# Side-chain swaps in a nanobody designed against a SufBD core domain protein

The target is the SUF system FeS cluster assembly SufBD core domain-containing protein from Candidatus Chisholmbacteria.

Target sequence: MEVRNYKIGENQSKQIVIEGSGQYVVELVGRGARAEIIGALTASGAEELHVDVTTHHRVPDTSADTFIRAVASDRSKVVLSGMIKIFRGAQKTNAFLTENVLIISDRAKADAVPKLEIEADDVRASHAATVSKINEEQLFYLRSRGLSEQSARELIVEGFLDVARKRIKSKKQ

Starting nanobody, numbered sequentially along the chain: EVQLVESGGGLVQTGDSLRLSCAASGSVSANDIMAWFRQAPGKQRELVARVLTPEETNYADFAKVRFTISRDTAKQTVYLQMSSLRPEDTAVYYCAVDKGRDRYWGQGTQVTVSS

Folding the sequences together gives this model.
């Protein structure tokens, strides 16, 4: 698995877009450093998608917001691993990690494994991870409004991924 | 909206043990961070301990040996078991929940440790 390293210095901001499997290590090494890590990913056929994102908050007043959505279809496997590490003395850190996987076939598999290691007291950190199957009630509603099952599924998947894709276009800068 | 109610505080003697409880109302998930803080007279509020996930905890240095945080996710309750209490542990103890970017506080419960 390829490792990609990012170093973010004093008062720098960077958006990192996850485009596929890999280990992404983000080092926040200057006061006021900010990172936004975004992924909107799909796995199909027999693909295995493994994404590991780690943020290291080494100094005070850094911020990271990780938001990854992935879809597992066919017989694919999706594993999202996330780590937030806040080092001793890195006070006033704001670190937020969200990983959502949508499974749309019976043979697809997924896991989302967030971790927190916090060594500073005055910080804000939160993580959320979900692995869910397509919402049958939403499917039923869309089909009752005239969509085929396939079209309804495609609409749900695109809506799910678009929450992350909107961030990639930097509309929130 | 999350509301938090602490209980279990009181007046105790040096060397005693005490167990604090904090019950949350509203929606709190197993991955929301629950914590205890304390504030002694004339001092700033400081962390005592956190529950990060059902199986991961984090303690301030002064608390690592004498205090234990635990969580009952089904009851949405966090506990602080304090042992070998000292006069310097005298403070108001506050429960907190971090839900996303929001932090919710309880009203606090007084712990007083006499010589």
């Amino acid at each position: 698995m390829e490792v990609r390293n990012y170093k973010i210095g004093e008062n720098q901001s960077k958006q990192i877009v996850i485009e596929g499997s890999g280990q992404y290590v983000v080092e926040l090494v200057g006061r006021g450093a900010r990172a936004e890590i975004i992924g909107a990913l799909t796995a199909s056929g027999a693909e295995e998608l493994h994404v590991d994102v780690t943020t290291h908050h080494r100094v005070p007043d850094t911020s990271a917001d990780t938001f990854i959505r992935a879809v597992a279809s066919d017989r694919s496997k999706v594993v999202l691993s996330g780590m937030i590490k806040i080092f001793r003395g890195a006070q006033k850190t704001n670190a937020f990690l969200t990983e959502n996987v949508l499974i749309i076939s019976d043979r697809a598999k997924a896991d989302a494994v967030p971790k927190l290691e916090i060594e500073a007291d005055d910080v804000r950190a939160s993580h959320a991870a979900t692995v869910s199957k397509i919402n049958e009630e939403q499917l039923f509603y869309l089909r009752s409004r005239g969509l085929s099952e396939q079209s309804a599924r495609e609409l749900i998947v695109e809506g799910f991924l678009d929450v992350a894709r909107k961030r990639i276009k930097s509309k929130k800068q | 909206e999350v509301q938090l109610v602490e209980s279990g505080g009181g007046l105790v003697q040096t060397g005693d043990s005490l167990r604090l409880s904090c019950a949350a109302s509203g929606s709190v998930s197993a991955n929301d961070i629950m914590a205890w803080f304390r504030q002694a007279p004339g001092k700033q509020r400081e962390l005592v301990a956190r529950v990060l996930t059902p199986e991961e905890t984090n303690y301030a240095d002064f608390a690592k040996v004498r205090f234990t945080i635990s969580r009952d996710t089904a009851k949405q309750t966090v506990y602080l078991q304090m042992s070998s209490l000292r006069p310097e542990d005298t403070a108001v103890y506050y429960c907190a929940v971090d839900k996303g970017r929001d932090r919710y506080w309880g009203q606090g419960t007084q712990v007083t440790v006499s010589s």

All structures, and the effect of every swap on binding, are computed predictions rather than measurements.

## The target strand from Arg124 to Ala129

The first variant carries G100M in CDR3, where the binder's glycine only grazes target Phe96 and Ser126. With this swap, the binder is predicted to bind the target more readily. Met100 rests against target Phe96, Ser126 and His127, and its backbone hydrogen-bonds to Ser126. Nearby, binder Asp98 gains a salt bridge with target Arg124, while binder Arg103 loses a hydrogen bond to the backbone of target Val123. The long, flexible side chain probably covers surface that glycine leaves bare. This variant becomes the running best.

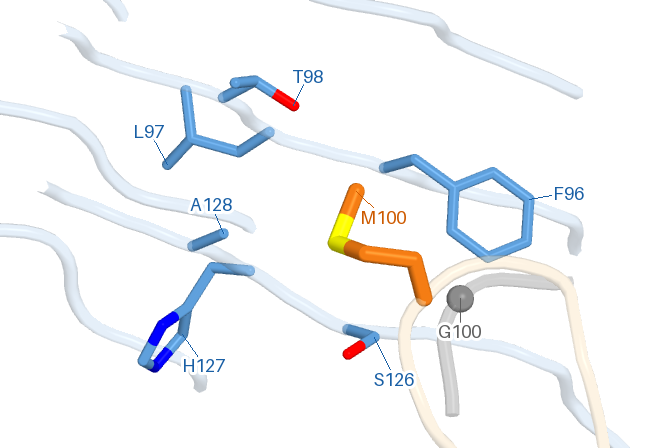
G100M, with the old residue in gray, the new side chain in orange and target residues, including Phe96, Ser126 and His127, in blue. These views use one predicted model apiece and draw its polar contacts as dashes; the text goes by what most predictions agree on, which may be fewer bonds.

R101P replaces the neighboring CDR3 arginine, which forms a salt bridge with target Asp65, lies against Phe96 and makes a backbone hydrogen bond to Arg124. In this case, predicted binding gets far worse. The variant cannot be placed reliably on the target. Proline has neither a positive charge nor a backbone NH, and it constrains the loop, any of which could contribute. Arg101 is kept.

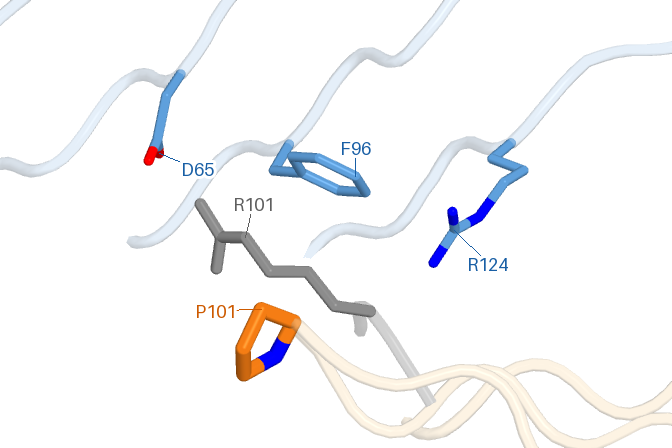
R101P with target Asp65, Phe96 and Arg124.

T53I changes a CDR2 threonine that lightly brushes target His127. For this variant, the computed result is approximate parity with the running best. Isoleucine makes the same marginal contact, so its extra hydrophobic bulk seems to find little to bury. The swap is not carried forward.

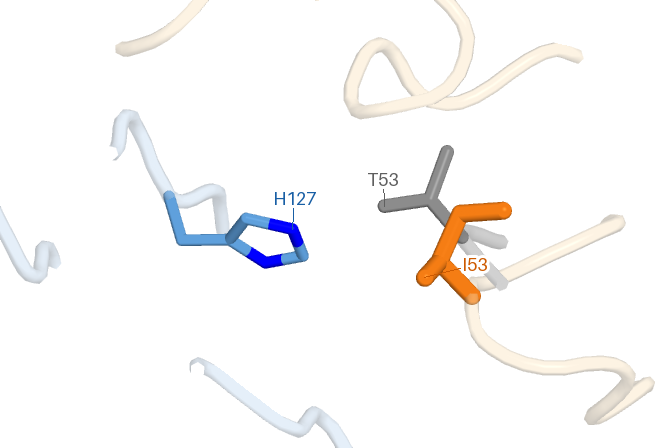
T53I with target His127.

R103Q alters a CDR3 arginine that lies against target Arg124, placing two positive charges close together. The swap severely impairs modelled binding. No dependable complex emerges, so the glutamine's contacts are unknown. Removing a repulsion might be expected to help, but arginines can stack through their flat guanidinium groups, and such packing may outweigh the charge penalty. Arg103 stays.

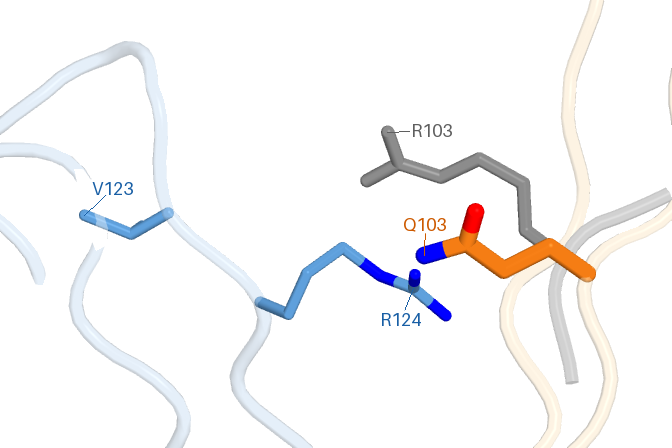
R103Q, laid onto the earlier design's pose, with target Val123 and Arg124.

N31L, in CDR1, replaces an asparagine that contacts target His127. Introducing leucine increases the binder's predicted affinity. Leu31 keeps that contact and also reaches target Pro114, Ala128 and Ala129, while binder Arg50 gains a hydrogen bond to the backbone of target Val123. Proline and alanine offer a nonpolar surface, which plausibly suits leucine better than a polar amide. N31L joins G100M in the running best.

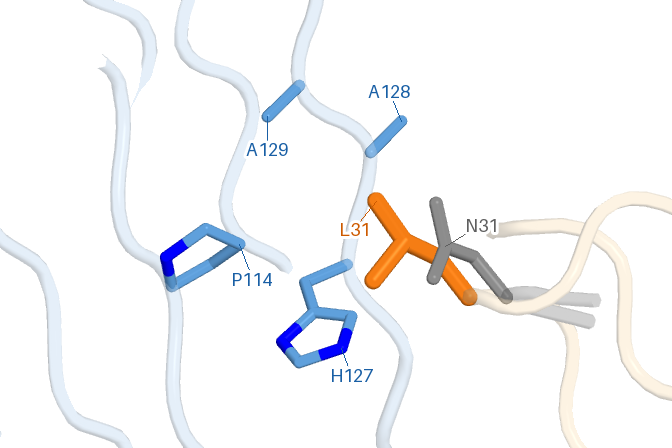
N31L with target Pro114, His127, Ala128 and Ala129.

## Target Ile118, target Asp65 and the periphery

N58D places an acid in CDR2, where the binder's asparagine sits against target Ile118. So modified, the binder is expected to bind far less readily. The prediction settles on no trustworthy arrangement of the two chains. Because aspartate is nearly the same size as asparagine, charge is the likely cause: the adjoining target loop carries Glu119 and Asp121, which could repel another carboxylate. The swap is dropped.

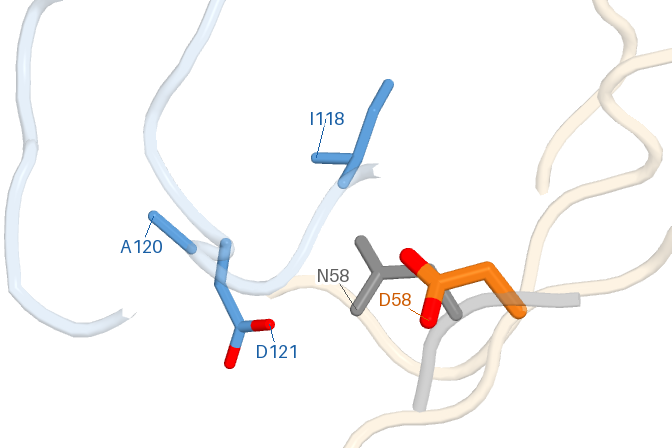
N58D with target Ile118, Ala120 and Asp121.

R101F puts an aromatic ring in place of the CDR3 arginine that engages target Asp65, Phe96 and Arg124. Here, modelled binding becomes much worse. There is no reliable complex to inspect. Unlike proline, phenylalanine retains an ordinary backbone, so the two results together point to a need for the arginine side chain, probably for its salt bridge with target Asp65. The running best is unchanged.

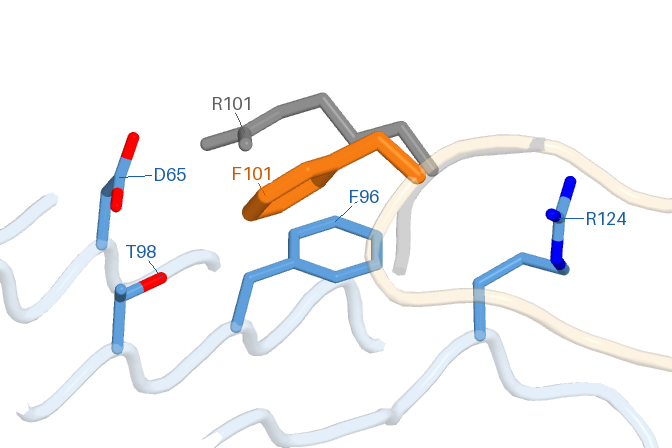
R101F, laid onto the earlier design's pose, with target Asp65, Phe96, Thr98 and Arg124.

N58H returns to the CDR2 asparagine beside target Ile118. The predicted result for binding is a gain over the running best. His58 lies along target Ile118, Glu119 and Ala120, and hydrogen-bonds both to the Ile118 backbone and to Asp121. Binder Arg50 now also touches target Ile118, although binder Ile33 loses contact with target Ser126 and binder Asp98 gives up its salt bridge with target Arg124. The imidazole ring appears to suit this acidic loop by offering a broader surface and hydrogen bonding without negative charge. N58H is carried forward.

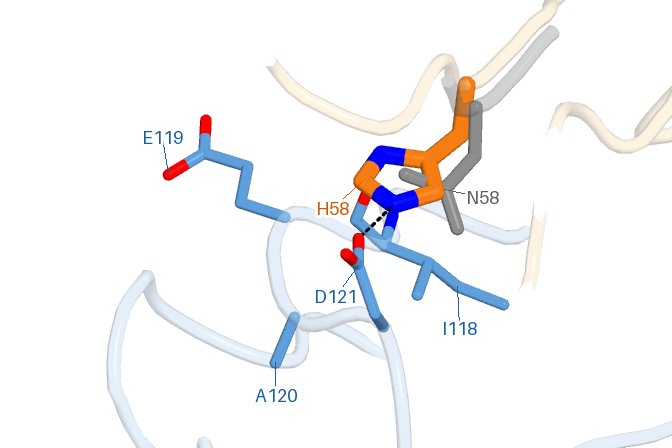
N58H with target Ile118, Glu119, Ala120 and Asp121.

V28I enlarges a CDR1 valine that has no consistent contact with the target. The swap does not appreciably move predicted binding. Ile28 likewise finds no stable partner, as seems reasonable for a conservative change outside the contact surface. Val28 is retained.

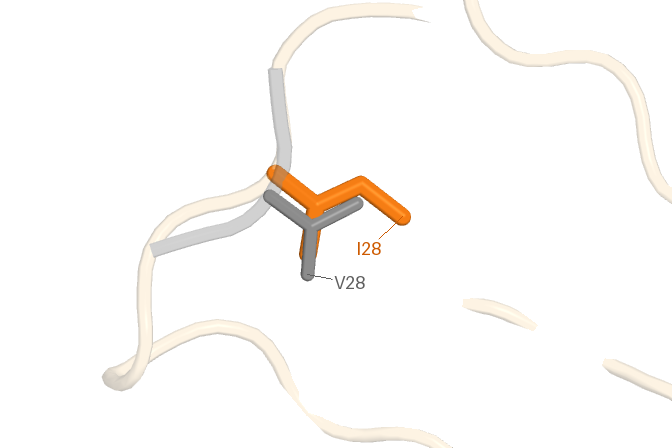
V28I, with no target residue close enough to be drawn.

## CDR3 beside target Phe96 and Arg124

M100V shortens the binder methionine, which now touches target Phe96, Ser126, His127 and Ala128 and makes a backbone hydrogen bond to Ser126. Introducing valine sharply decreases computed affinity. Val100 contacts only target His127 and Ala128, and the hydrogen bond is gone. Binder Leu31 also loses target Pro114 and Ala128, and binder Arg101 comes near the like charge of target Arg167. Valine branches close to the backbone, so it may both fall short of target Phe96 and disturb the seating of the loop. Met100 stays.

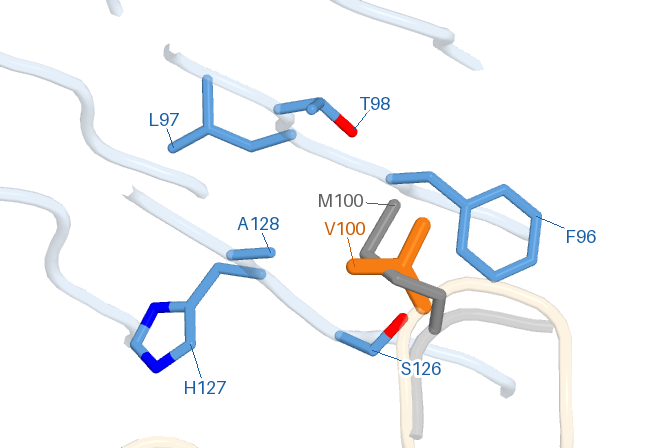
M100V with target residues including Phe96, Ser126, His127 and Ala128.

R103L substitutes a hydrophobic side chain for the binder arginine resting on target Arg124. With leucine here, the binder is predicted to engage the target much less readily. Its placement is too uncertain to assign contacts. Since polar and nonpolar replacements both fare poorly, arginine's reach or flat end group may be what matters, though a role in shaping CDR3 is also possible. The swap is discarded.

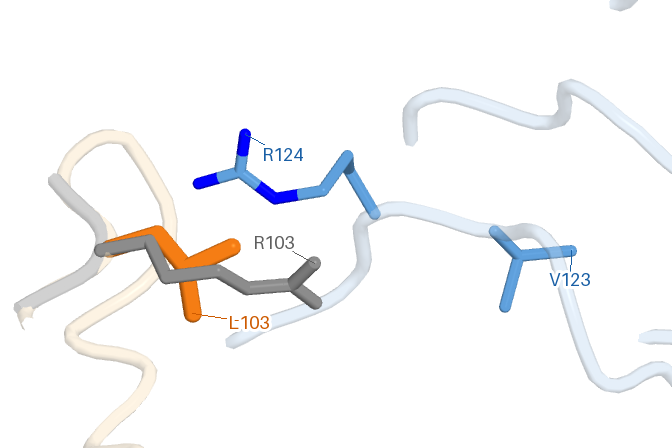
R103L, laid onto the earlier design's pose, with target Val123 and Arg124.

M100G restores the starting glycine, removing the side chain that spans target Phe96 and Ser126 to Ala128. With this reversion, predicted binding gets worse. Gly100 preserves the backbone hydrogen bond to target Ser126 but none of the packing. The loss is smaller than with valine, which suggests that methionine's packing helps and that an ill-fitting side chain can cost more than having none. Met100 is again kept.

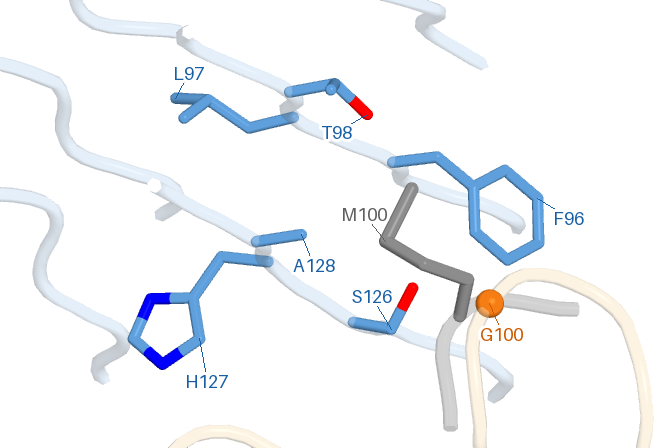
M100G with target residues including Phe96, Ser126, His127 and Ala128.

## CDR2 and the base of CDR3

L52W enlarges a CDR2 leucine nestled against target Leu116 and Ile118. For this variant, computed binding is roughly level with the running best. Trp52 keeps both contacts and adds a hydrogen bond to the backbone of target Leu116. Binder Leu31 gains a backbone hydrogen bond to target His127, but binder Arg50 no longer touches target Ile118. These changes may offset one another, and the site evidently has room for either hydrophobic side chain. Leu52 remains.

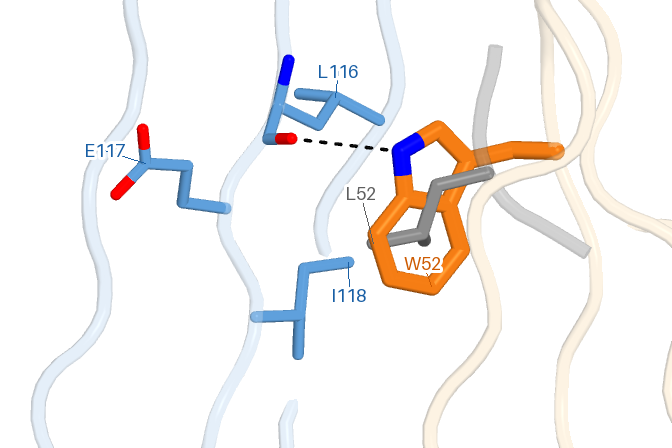
L52W with target Leu116, Glu117 and Ile118.

H58A removes the CDR2 ring that lies along target Ile118 to Ala120 and hydrogen-bonds to Ile118 and Asp121. The truncation greatly impairs predicted binding. No credible bound arrangement is obtained. Alanine adds no charge, so this result suggests that avoiding an acid is not enough and that the position needs a polar side chain able to reach the target loop. His58 is retained.

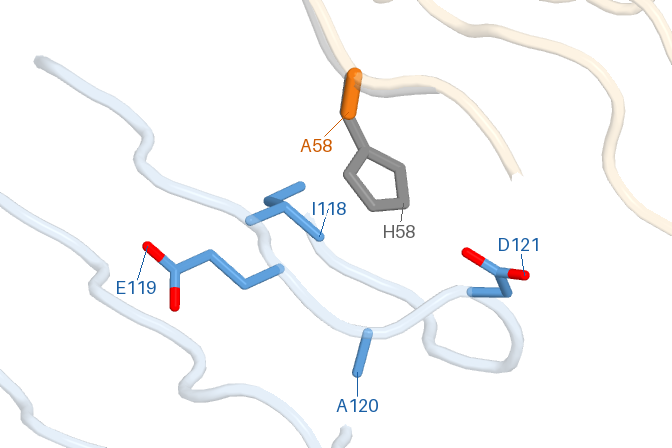
H58A, laid onto the earlier design's pose, with target Ile118, Glu119, Ala120 and Asp121.

D98F replaces a CDR3 aspartate that now makes only glancing contact with target Arg124, Ala125 and Ser126. Introducing phenylalanine strongly decreases expected affinity. The complex cannot be modelled with confidence, and the aspartate's sparse contacts do not explain so large a loss. The ring may crowd the interface, or the acid may support the conformation of the arginine-rich CDR3. Asp98 is kept.

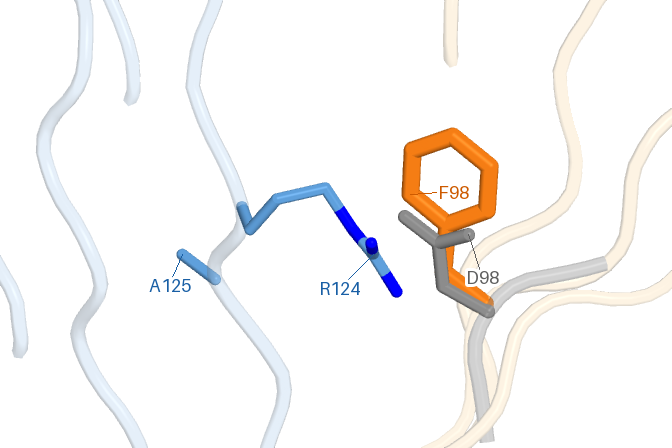
D98F, laid onto the earlier design's pose, with target Arg124 and Ala125.

## The complete interface

The best design overall is N31L+N58H+G100M. It is predicted to bind far better than the starting nanobody, and its interface is modelled with confidence.

Final sequence: EVQLVESGGGLVQTGDSLRLSCAASGSVSALDIMAWFRQAPGKQRELVARVLTPEETHYADFAKVRFTISRDTAKQTVYLQMSSLRPEDTAVYYCAVDKMRDRYWGQGTQVTVSS

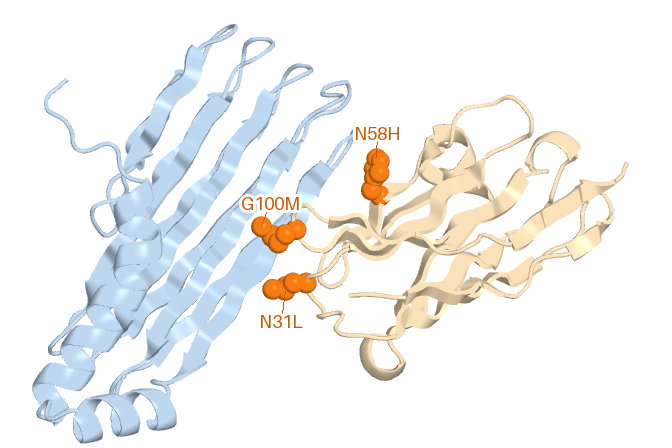
The whole final complex, with the target in pale blue, the binder in pale orange and the side chains of N31L+N58H+G100M as orange spheres.

The predictions favor a binder that brings nonpolar side chains to the target strand around His127 and hydrogen-bonding groups to the acidic loop around Asp121. Binder position 100 does best with a long, flexible methionine that reaches target Phe96 while allowing a backbone hydrogen bond to Ser126. Position 31 favors leucine against target Pro114, Ala128 and Ala129, and position 58 favors histidine along target Ile118 to Asp121. Arginine is preferred at binder position 101, opposite target Asp65, and at 103, despite the like charge of target Arg124.

In the final model, binder Arg50 also hydrogen-bonds to the backbone of the acidic loop, binder Thr53 hydrogen-bonds to target His127, and binder Asp61 pairs with target Arg88, although no variant establishes the value of these contacts. Extra bulk at binder positions 28, 52 and 53 brings no clear predicted benefit. The predictions argue against aspartate or alanine at 58, valine or glycine at 100, phenylalanine at 98, and uncharged replacements for either Arg101 or Arg103.